# Nanobody substitutions against ribosomal protein uL29

The target is large ribosomal subunit protein uL29 from the Parcubacteria group.

Target sequence: MWIRIICIAMKIKELREKTENELKAALKENREKLRQMKFSLAANQLKNSREISKVKKNIAQILTLLQEKIPEGK

Starting nanobody, numbered sequentially: DVQLVESGGGLVQPGGSLRLSCAASESIDDFYLDAWYRQGPGEQRELVAVIIDEDFTHYADSVKGRFTISRDNAKNMVYLLMSNLRPEDTAVYYCNRDGDRPWGQGTQVTVSS

The predicted pose of the binder on its target:
Amino acid sequence: MWIRIICIAMKIKELREKTENELKAALKENREKLRQMKFSLAANQLKNSREISKVKKNIAQILTLLQEKIPEGK
Amino acid sequence: DVQLVESGGGLVQPGGSLRLSCAASESIDDFYLDAWYRQGPGEQRELVAVIIDEDFTHYADSVKGRFTISRDNAKNMVYLLMSNLRPEDTAVYYCNRDGDRPWGQGTQVTVSS
């Protein structure tokens, strides 16, 4: 059975509206999604491996924006 | 519990090159995310480069084409090769795997004539 995981690339302007805590939650979610997709790929159960690259791109964008949020008030 | 130690910084002239190293205290599973950040005087820390697994890299626009992130899994090392350095690259450079704390002491890069 093939598992198809659909990942929508997140737009930078939508990510900029998130709080630091929301960005941390999104990062955790995307890292877990990536882990699951890699497990499914290794088990020969992931049909569209291009989605892995989209999740990696989401992670990079979130990391960029977290640095803009974290120094506030400090 | 992974500790990351940055090294390789120094004083270099504009146009010069440096290779920064990040040593990890232990190996981790096959899923790797490693990143370099920098913080210049009076500035916010910014993401410089990220490598995920062995096939995905991403760079800040300000360093694209000049910096290269790489990883040596056998040595548990992450590198940042910096070329054509400019005064605005002057900063303390940090490596981090999760984009979260704690941060190491970093390694100072100073680009000055």

All structures and binding effects here come from computation, not measurement.

## The CDR2 and CDR3 loops

Does predicted binding go up, down or stay flat after Asp53Ile + Gly99Ser in the binder? Down, sharply. Asp53 in CDR2 forms salt bridges with the target's Lys38 and Lys56, while Gly99 in CDR3 grazes its Leu63. The variant has no reliable pose. Losing the charge pairing is a plausible cause, but neither substitution is tested alone.

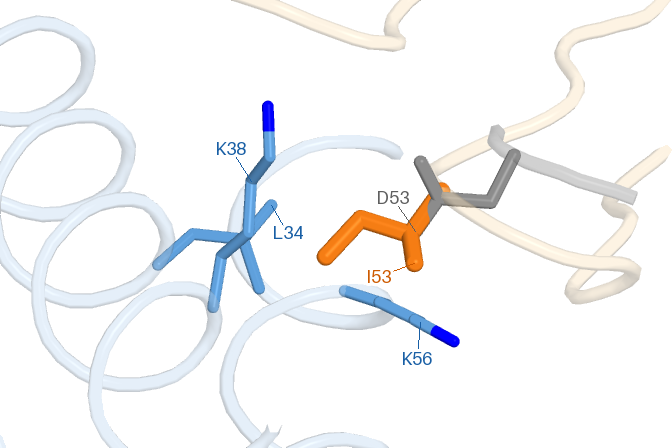
Asp53Ile, with the old side chain gray, the new one orange, and target Leu34, Lys38 and Lys56 blue. These views use one predicted model apiece and draw its polar contacts as dashes; only those that persist from model to model count as bonds in the text.

Say we put Asp100Leu into the binder: is a gain, a loss or no real change expected? A gain. In CDR3, aspartate only brushes target Lys24, whereas leucine rests against both Lys24 and Leu66, probably suiting their nonpolar carbons. The binder's Gly99 backbone gains a hydrogen bond to target Gln67, though its Leu33 loses packing with target Leu63. This variant becomes the parent sequence, on which the next round builds.

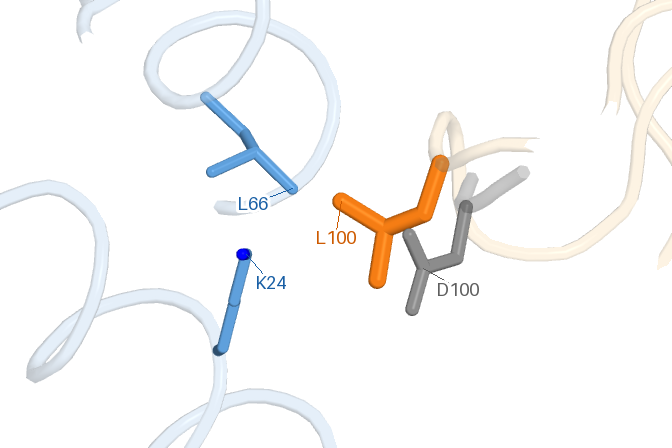
Asp100Leu beside target Lys24 and Leu66.

Compared with the parent sequence, does Asp29Ser + Leu100Asn improve predicted binding? No, it declines greatly. Ser29 in CDR1 loses the salt bridge to target Arg31, and Asn100 merely skims that arginine, giving up target Lys24 and Leu66. Binder Gly99 and Trp103 also lose their hold on target Gln67. Either substitution could be responsible.

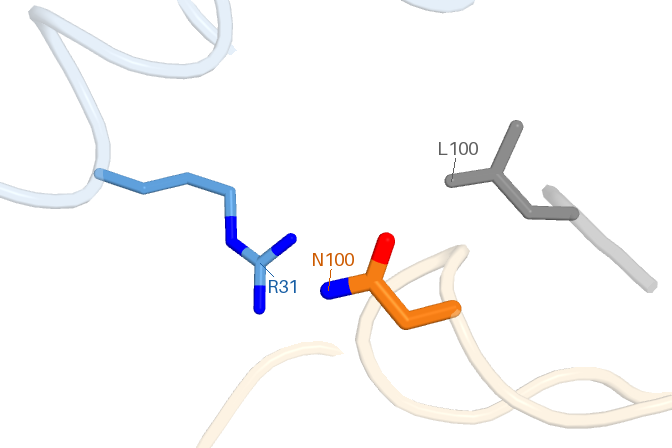
Leu100Asn near target Arg31, with the old binder laid onto the new pose.

## CDR1 and CDR2 along the target's helices

If Leu33Ile were the only difference from the parent sequence, would modelled binding remain the same? Yes, roughly. This CDR1 side chain still meets target Ile59 and now reaches Arg31, while packing against target Arg35 passes from binder Asp30 to Phe31. The two similarly sized hydrophobic residues seem interchangeable here, and Leu33 stays.

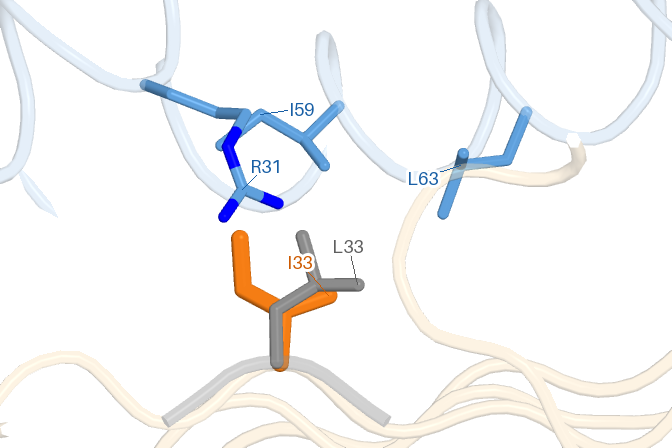
Leu33Ile among target Arg31, Ile59 and Leu63.

True or false: are Asp30Gly + Phe56Ile and the parent sequence predicted to bind about equally? False; the variant fares far worse. Asp30 in CDR1 forms a salt bridge with target Arg35, and Phe56 in CDR2 lies against target Lys56, Lys57 and Ala60. With both replaced, the binder cannot be placed confidently, and this round cannot divide the blame.

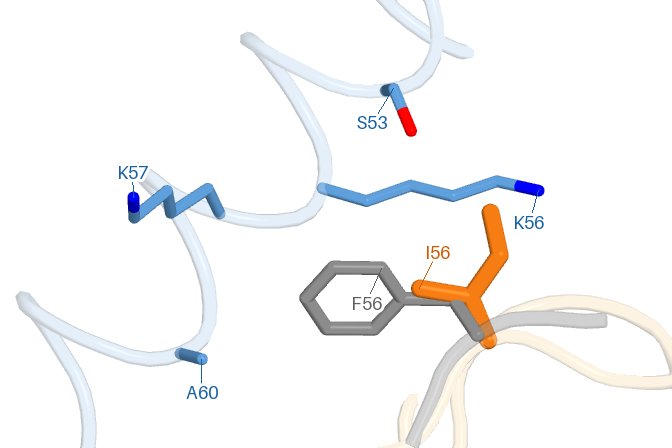
Phe56Ile from the double variant, overlaid on the earlier pose near target Ser53, Lys56, Lys57 and Ala60.

Is Phe56Ile alone positive, negative or null for predicted affinity? Most likely negative, and strongly so. Even with binder Asp30 intact, no dependable pose emerges. The broad aromatic ring probably covers target Ala60 and the carbon stems of Lys56 and Lys57 in a way that a smaller, branched side chain cannot.

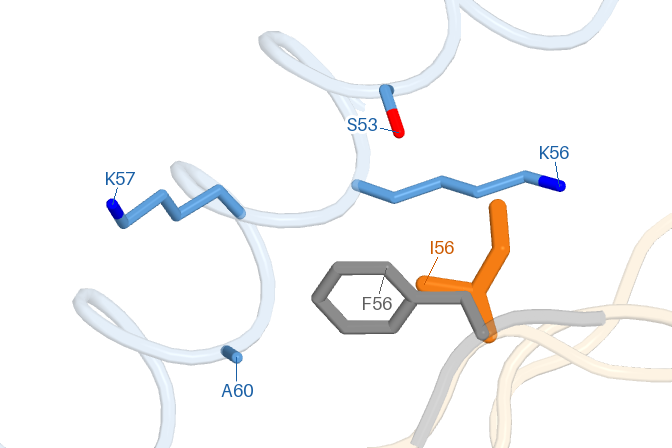
Phe56Ile overlaid on the earlier pose near target Ser53, Lys56, Lys57 and Ala60.

Is computed binding up, down or flat after Leu33Phe + Ile52Trp? Far down. Binder Leu33 and Ile52 both lean on target Ile59, and Ile52, in CDR2, also meets target Lys56. Two bulky rings may crowd this shared patch, though the variant's placement is too uncertain to show it.

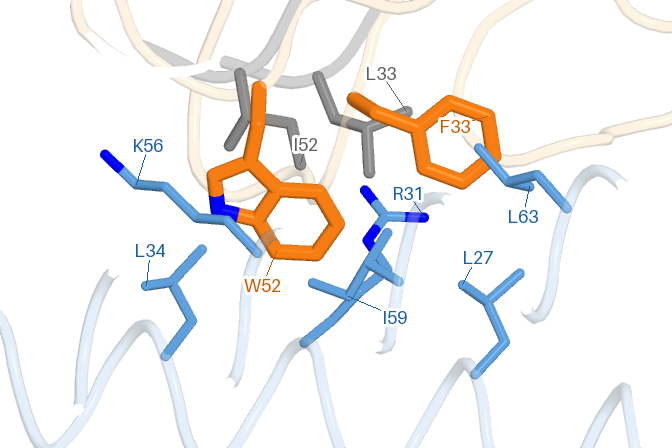
Leu33Phe + Ile52Trp overlaid on the earlier pose near target Arg31, Lys56, Ile59 and Leu63.

Suppose the binder carries Asp53Asn + His58Tyr: is the prediction a gain, a loss or no real change? A large loss, with no trustworthy pose. Asparagine keeps aspartate's shape but lacks the charge that pairs with target Lys38 and Lys56. Tyrosine enlarges a CDR2 residue resting on target Ala60. Lost charge would fit the Asp53Ile round too, but both rounds include a second substitution.

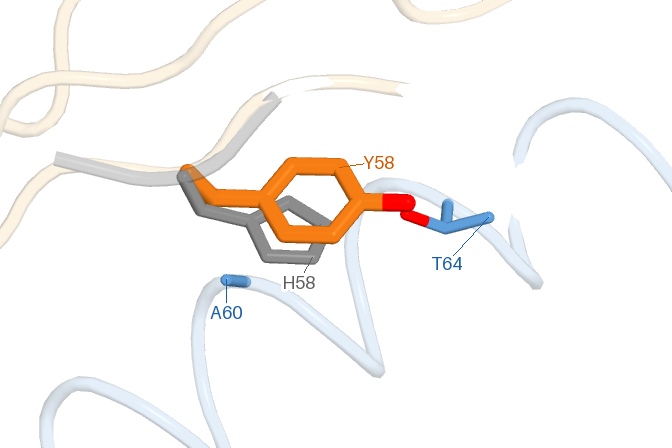
His58Tyr overlaid on the earlier pose near target Ala60 and Thr64.

## CDR3 and the aromatic face of CDR2

Does the Gly99Ile version improve on the parent sequence's predicted binding? No, binding is expected to fall steeply. Isoleucine reaches target Leu27, Leu63 and Leu66, but the backbone hydrogen bond to target Gln67 disappears. Binder Asp29, Leu33 and Leu100 also lose their respective contacts with target Arg31, Ile59 and Leu66. Although binder Arg97 gains a backbone bond to target Arg31, the added bulk seems to displace more useful interactions.

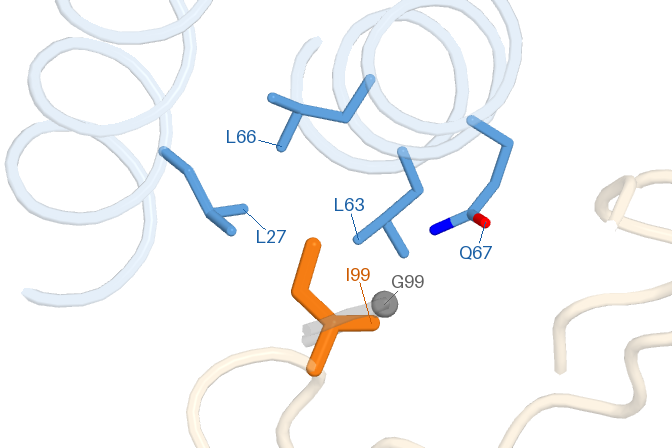
Gly99Ile among target Leu27, Leu63, Leu66 and Gln67.

With Leu100Gln as the only difference, would modelled binding hold steady? No, it would drop markedly. Leucine's fit against target Lys24 and Leu66 gives way to an uncertain pose. Together with the aspartate and asparagine versions, this suggests that binder position 100 favors a nonpolar side chain.

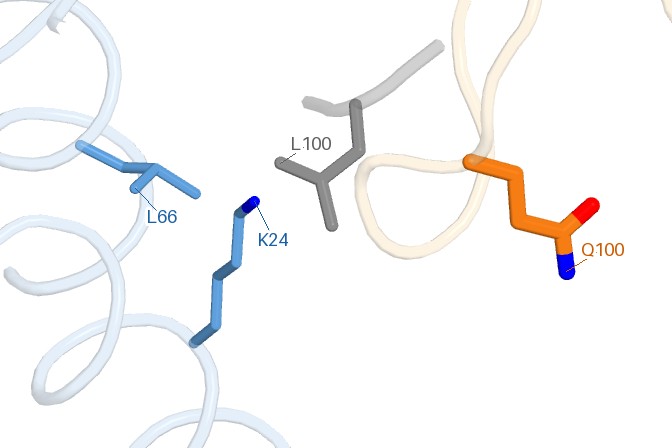
Leu100Gln overlaid on the earlier pose near target Lys24 and Leu66.

Is it true that Phe56Leu + Arg97Thr roughly matches the parent sequence in predicted binding? No; it is much worse and lacks a convincing pose. Arg97 in CDR3 has only glancing contact with target Leu63, while binder Phe56 covers target Lys56, Lys57 and Ala60. Given Phe56Ile, the missing ring is the likelier cause, though Arg97Thr may contribute.

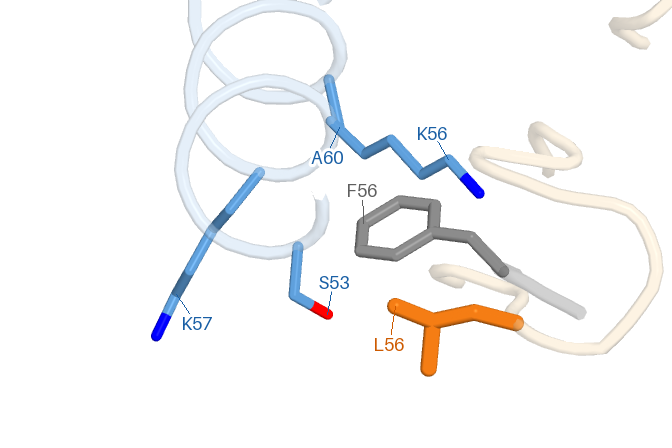
Phe56Leu overlaid on the earlier pose near target Ser53, Lys56, Lys57 and Ala60.

## Around target Arg31, Lys38 and Leu63

Would you rate Phe31Leu + Asp34Glu as positive, negative or null for computed affinity? Positive, most likely. In CDR1, Leu31 keeps the ring's contacts with target Arg31 and Leu34 but trades Lys38 for Arg35. Binder residue 34 makes no lasting contact in either form, and binder Arg101 gains packing with target Lys74. Neither substitution can take sole credit, and both enter the parent sequence.

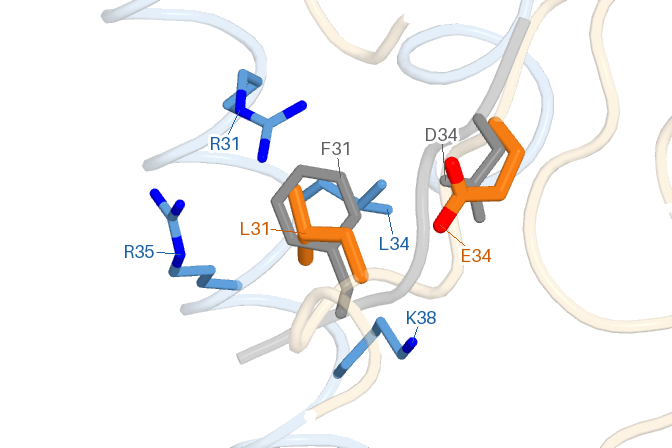
Phe31Leu + Asp34Glu with target Arg31, Leu34, Arg35 and Lys38.

After Val50Leu, is predicted binding up, down or flat? Flat. This CDR2 residue keeps its contact with target Leu63, and the longer leucine also reaches Ala60. There appears to be room for an extra carbon but little benefit, so Val50 stays.

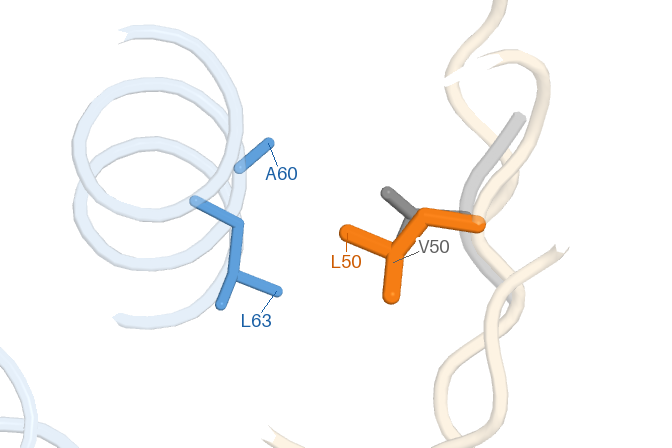
Val50Leu beside target Ala60 and Leu63.

Say we introduce Tyr32Ala: should we expect a gain, a loss or no real change? No real change. Either side chain at this CDR1 position hardly reaches target Lys38, suggesting that the ring adds little. Binder Asp30 gains a backbone hydrogen bond to that lysine without evident benefit, and Tyr32 is retained.

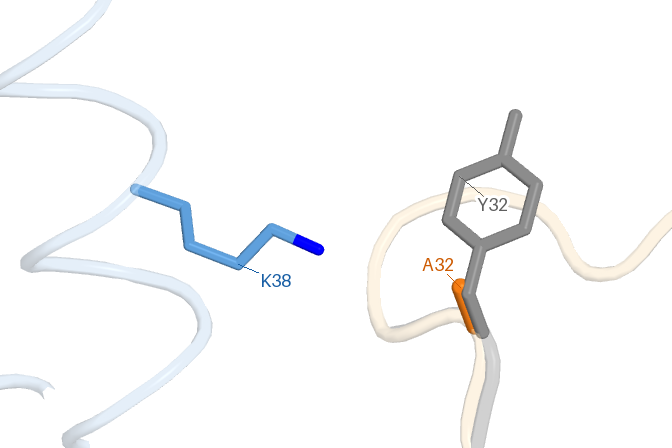
Tyr32Ala near target Lys38.

Relative to the parent sequence, is Leu33Val + Ile52Phe predicted to bind better? No, far worse, and its pose is unreliable. Binder Leu33 now only skims target Arg31, Ile59 and Leu63, whereas Ile52 sits against target Lys56 and Ile59. A ring at 52 may fit poorly, but shortening residue 33 could also matter.

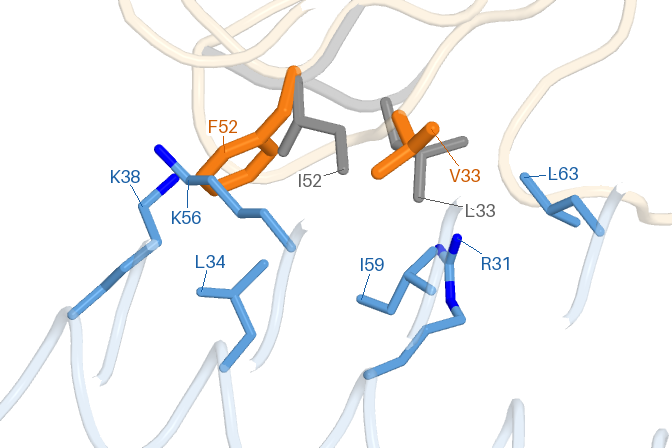
Leu33Val + Ile52Phe overlaid on the earlier pose near target Arg31, Lys56, Ile59 and Leu63.

If only Asp29Asn + Ile52Leu changed, would computed binding stay the same? No, it would decrease greatly, leaving no well-defined pose. Asparagine removes the charge paired with target Arg31, and leucine shifts the branching against target Lys56 and Ile59. Charge, shape or both may explain the loss.

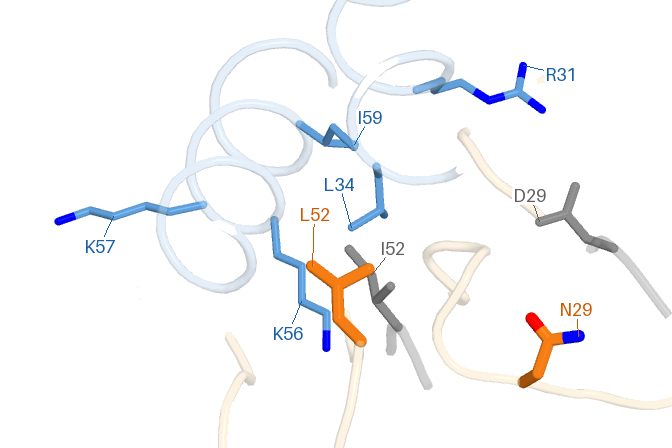
Asp29Asn + Ile52Leu with target Arg31, Lys56 and Ile59.

True or false: is Asp30Asn + Leu33Ile expected to bind about as well as the parent sequence? False; it is predicted to bind better. Binder residue 30 exchanges its salt bridge with target Arg35 for a backbone hydrogen bond to Lys38, and Ile33 settles against target Arg31 and Ile59. The backbones of binder Leu31 and Arg97 gain bonds to target Lys38 and Arg31, respectively. Leu33Ile alone is neutral in an earlier parent sequence, so the gain may depend on Asn30 or on the combined CDR1 changes. Both substitutions are kept.

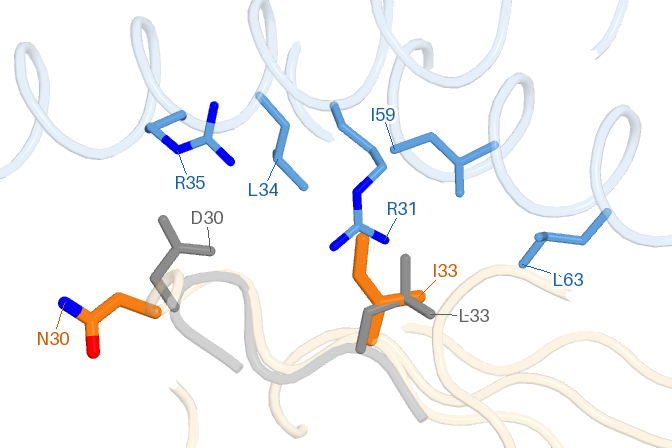
Asp30Asn + Leu33Ile with target Arg31, Arg35, Ile59 and Leu63.

How does Val50Lys + Gly99Ser rate for predicted affinity: positive, negative or null? Strongly negative, most likely, with no credible pose. Lysine brings a charge to a site facing the target's nonpolar Leu63, and serine adds a side chain where glycine's backbone bonds to target Gln67. Either could disrupt the fit.

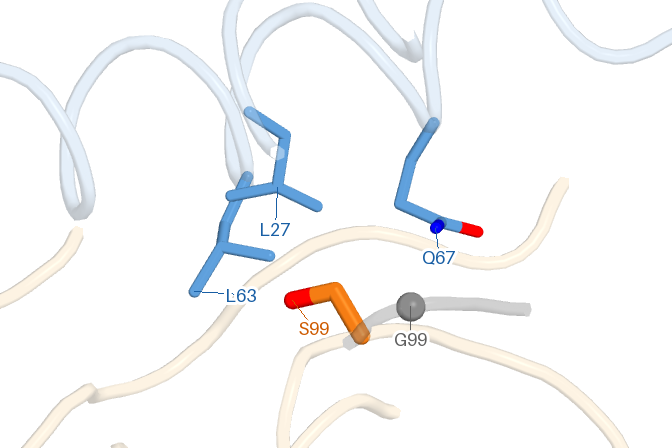
Gly99Ser overlaid on the earlier pose near target Leu27, Leu63 and Gln67.

## The whole interface

The best design carries Asp30Asn + Phe31Leu + Leu33Ile + Asp34Glu + Asp100Leu and is predicted to bind far better than the start.

Final sequence: DVQLVESGGGLVQPGGSLRLSCAASESIDNLYIEAWYRQGPGEQRELVAVIIDEDFTHYADSVKGRFTISRDNAKNMVYLLMSNLRPEDTAVYYCNRDGLRPWGQGTQVTVSS

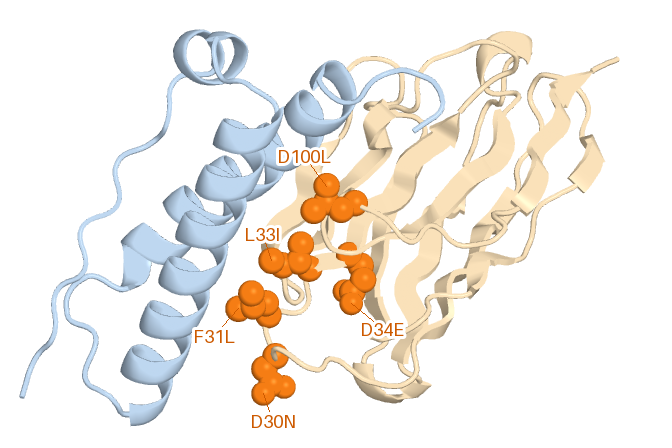
The final complex, with the target pale blue, the binder pale orange and side chains that differ from the start as orange spheres.

The predictions favor a binder that combines closely fitted hydrophobic side chains with acidic partners for the target's positive charges. On the binder, that means aromatic Phe56, nonpolar Leu100, aliphatic residues at 31 and 33, and probably isoleucine at 52. Binder Asp29 pairs with target Arg31, and Asp53 with target Lys38 and Lys56, although the evidence for positions 29, 31, 52 and 53 comes only from paired substitutions. Backbone hydrogen bonds from binder residues 30, 31, 97 and 99 complete the fit, with glycine preferred at 99. Binder Asp55 and framework residues Tyr37, Gln44, Arg45, Leu47 and Trp103 also make contact but remain untested.

The predictions argue against removing the ring at binder position 56, making 100 polar or adding bulk at 99. More tentatively, they discourage neutralizing 29 or 53, reshaping 52 or placing a charge at 50. Extra contacts alone are no guarantee of stronger modelled binding, especially when they displace existing ones.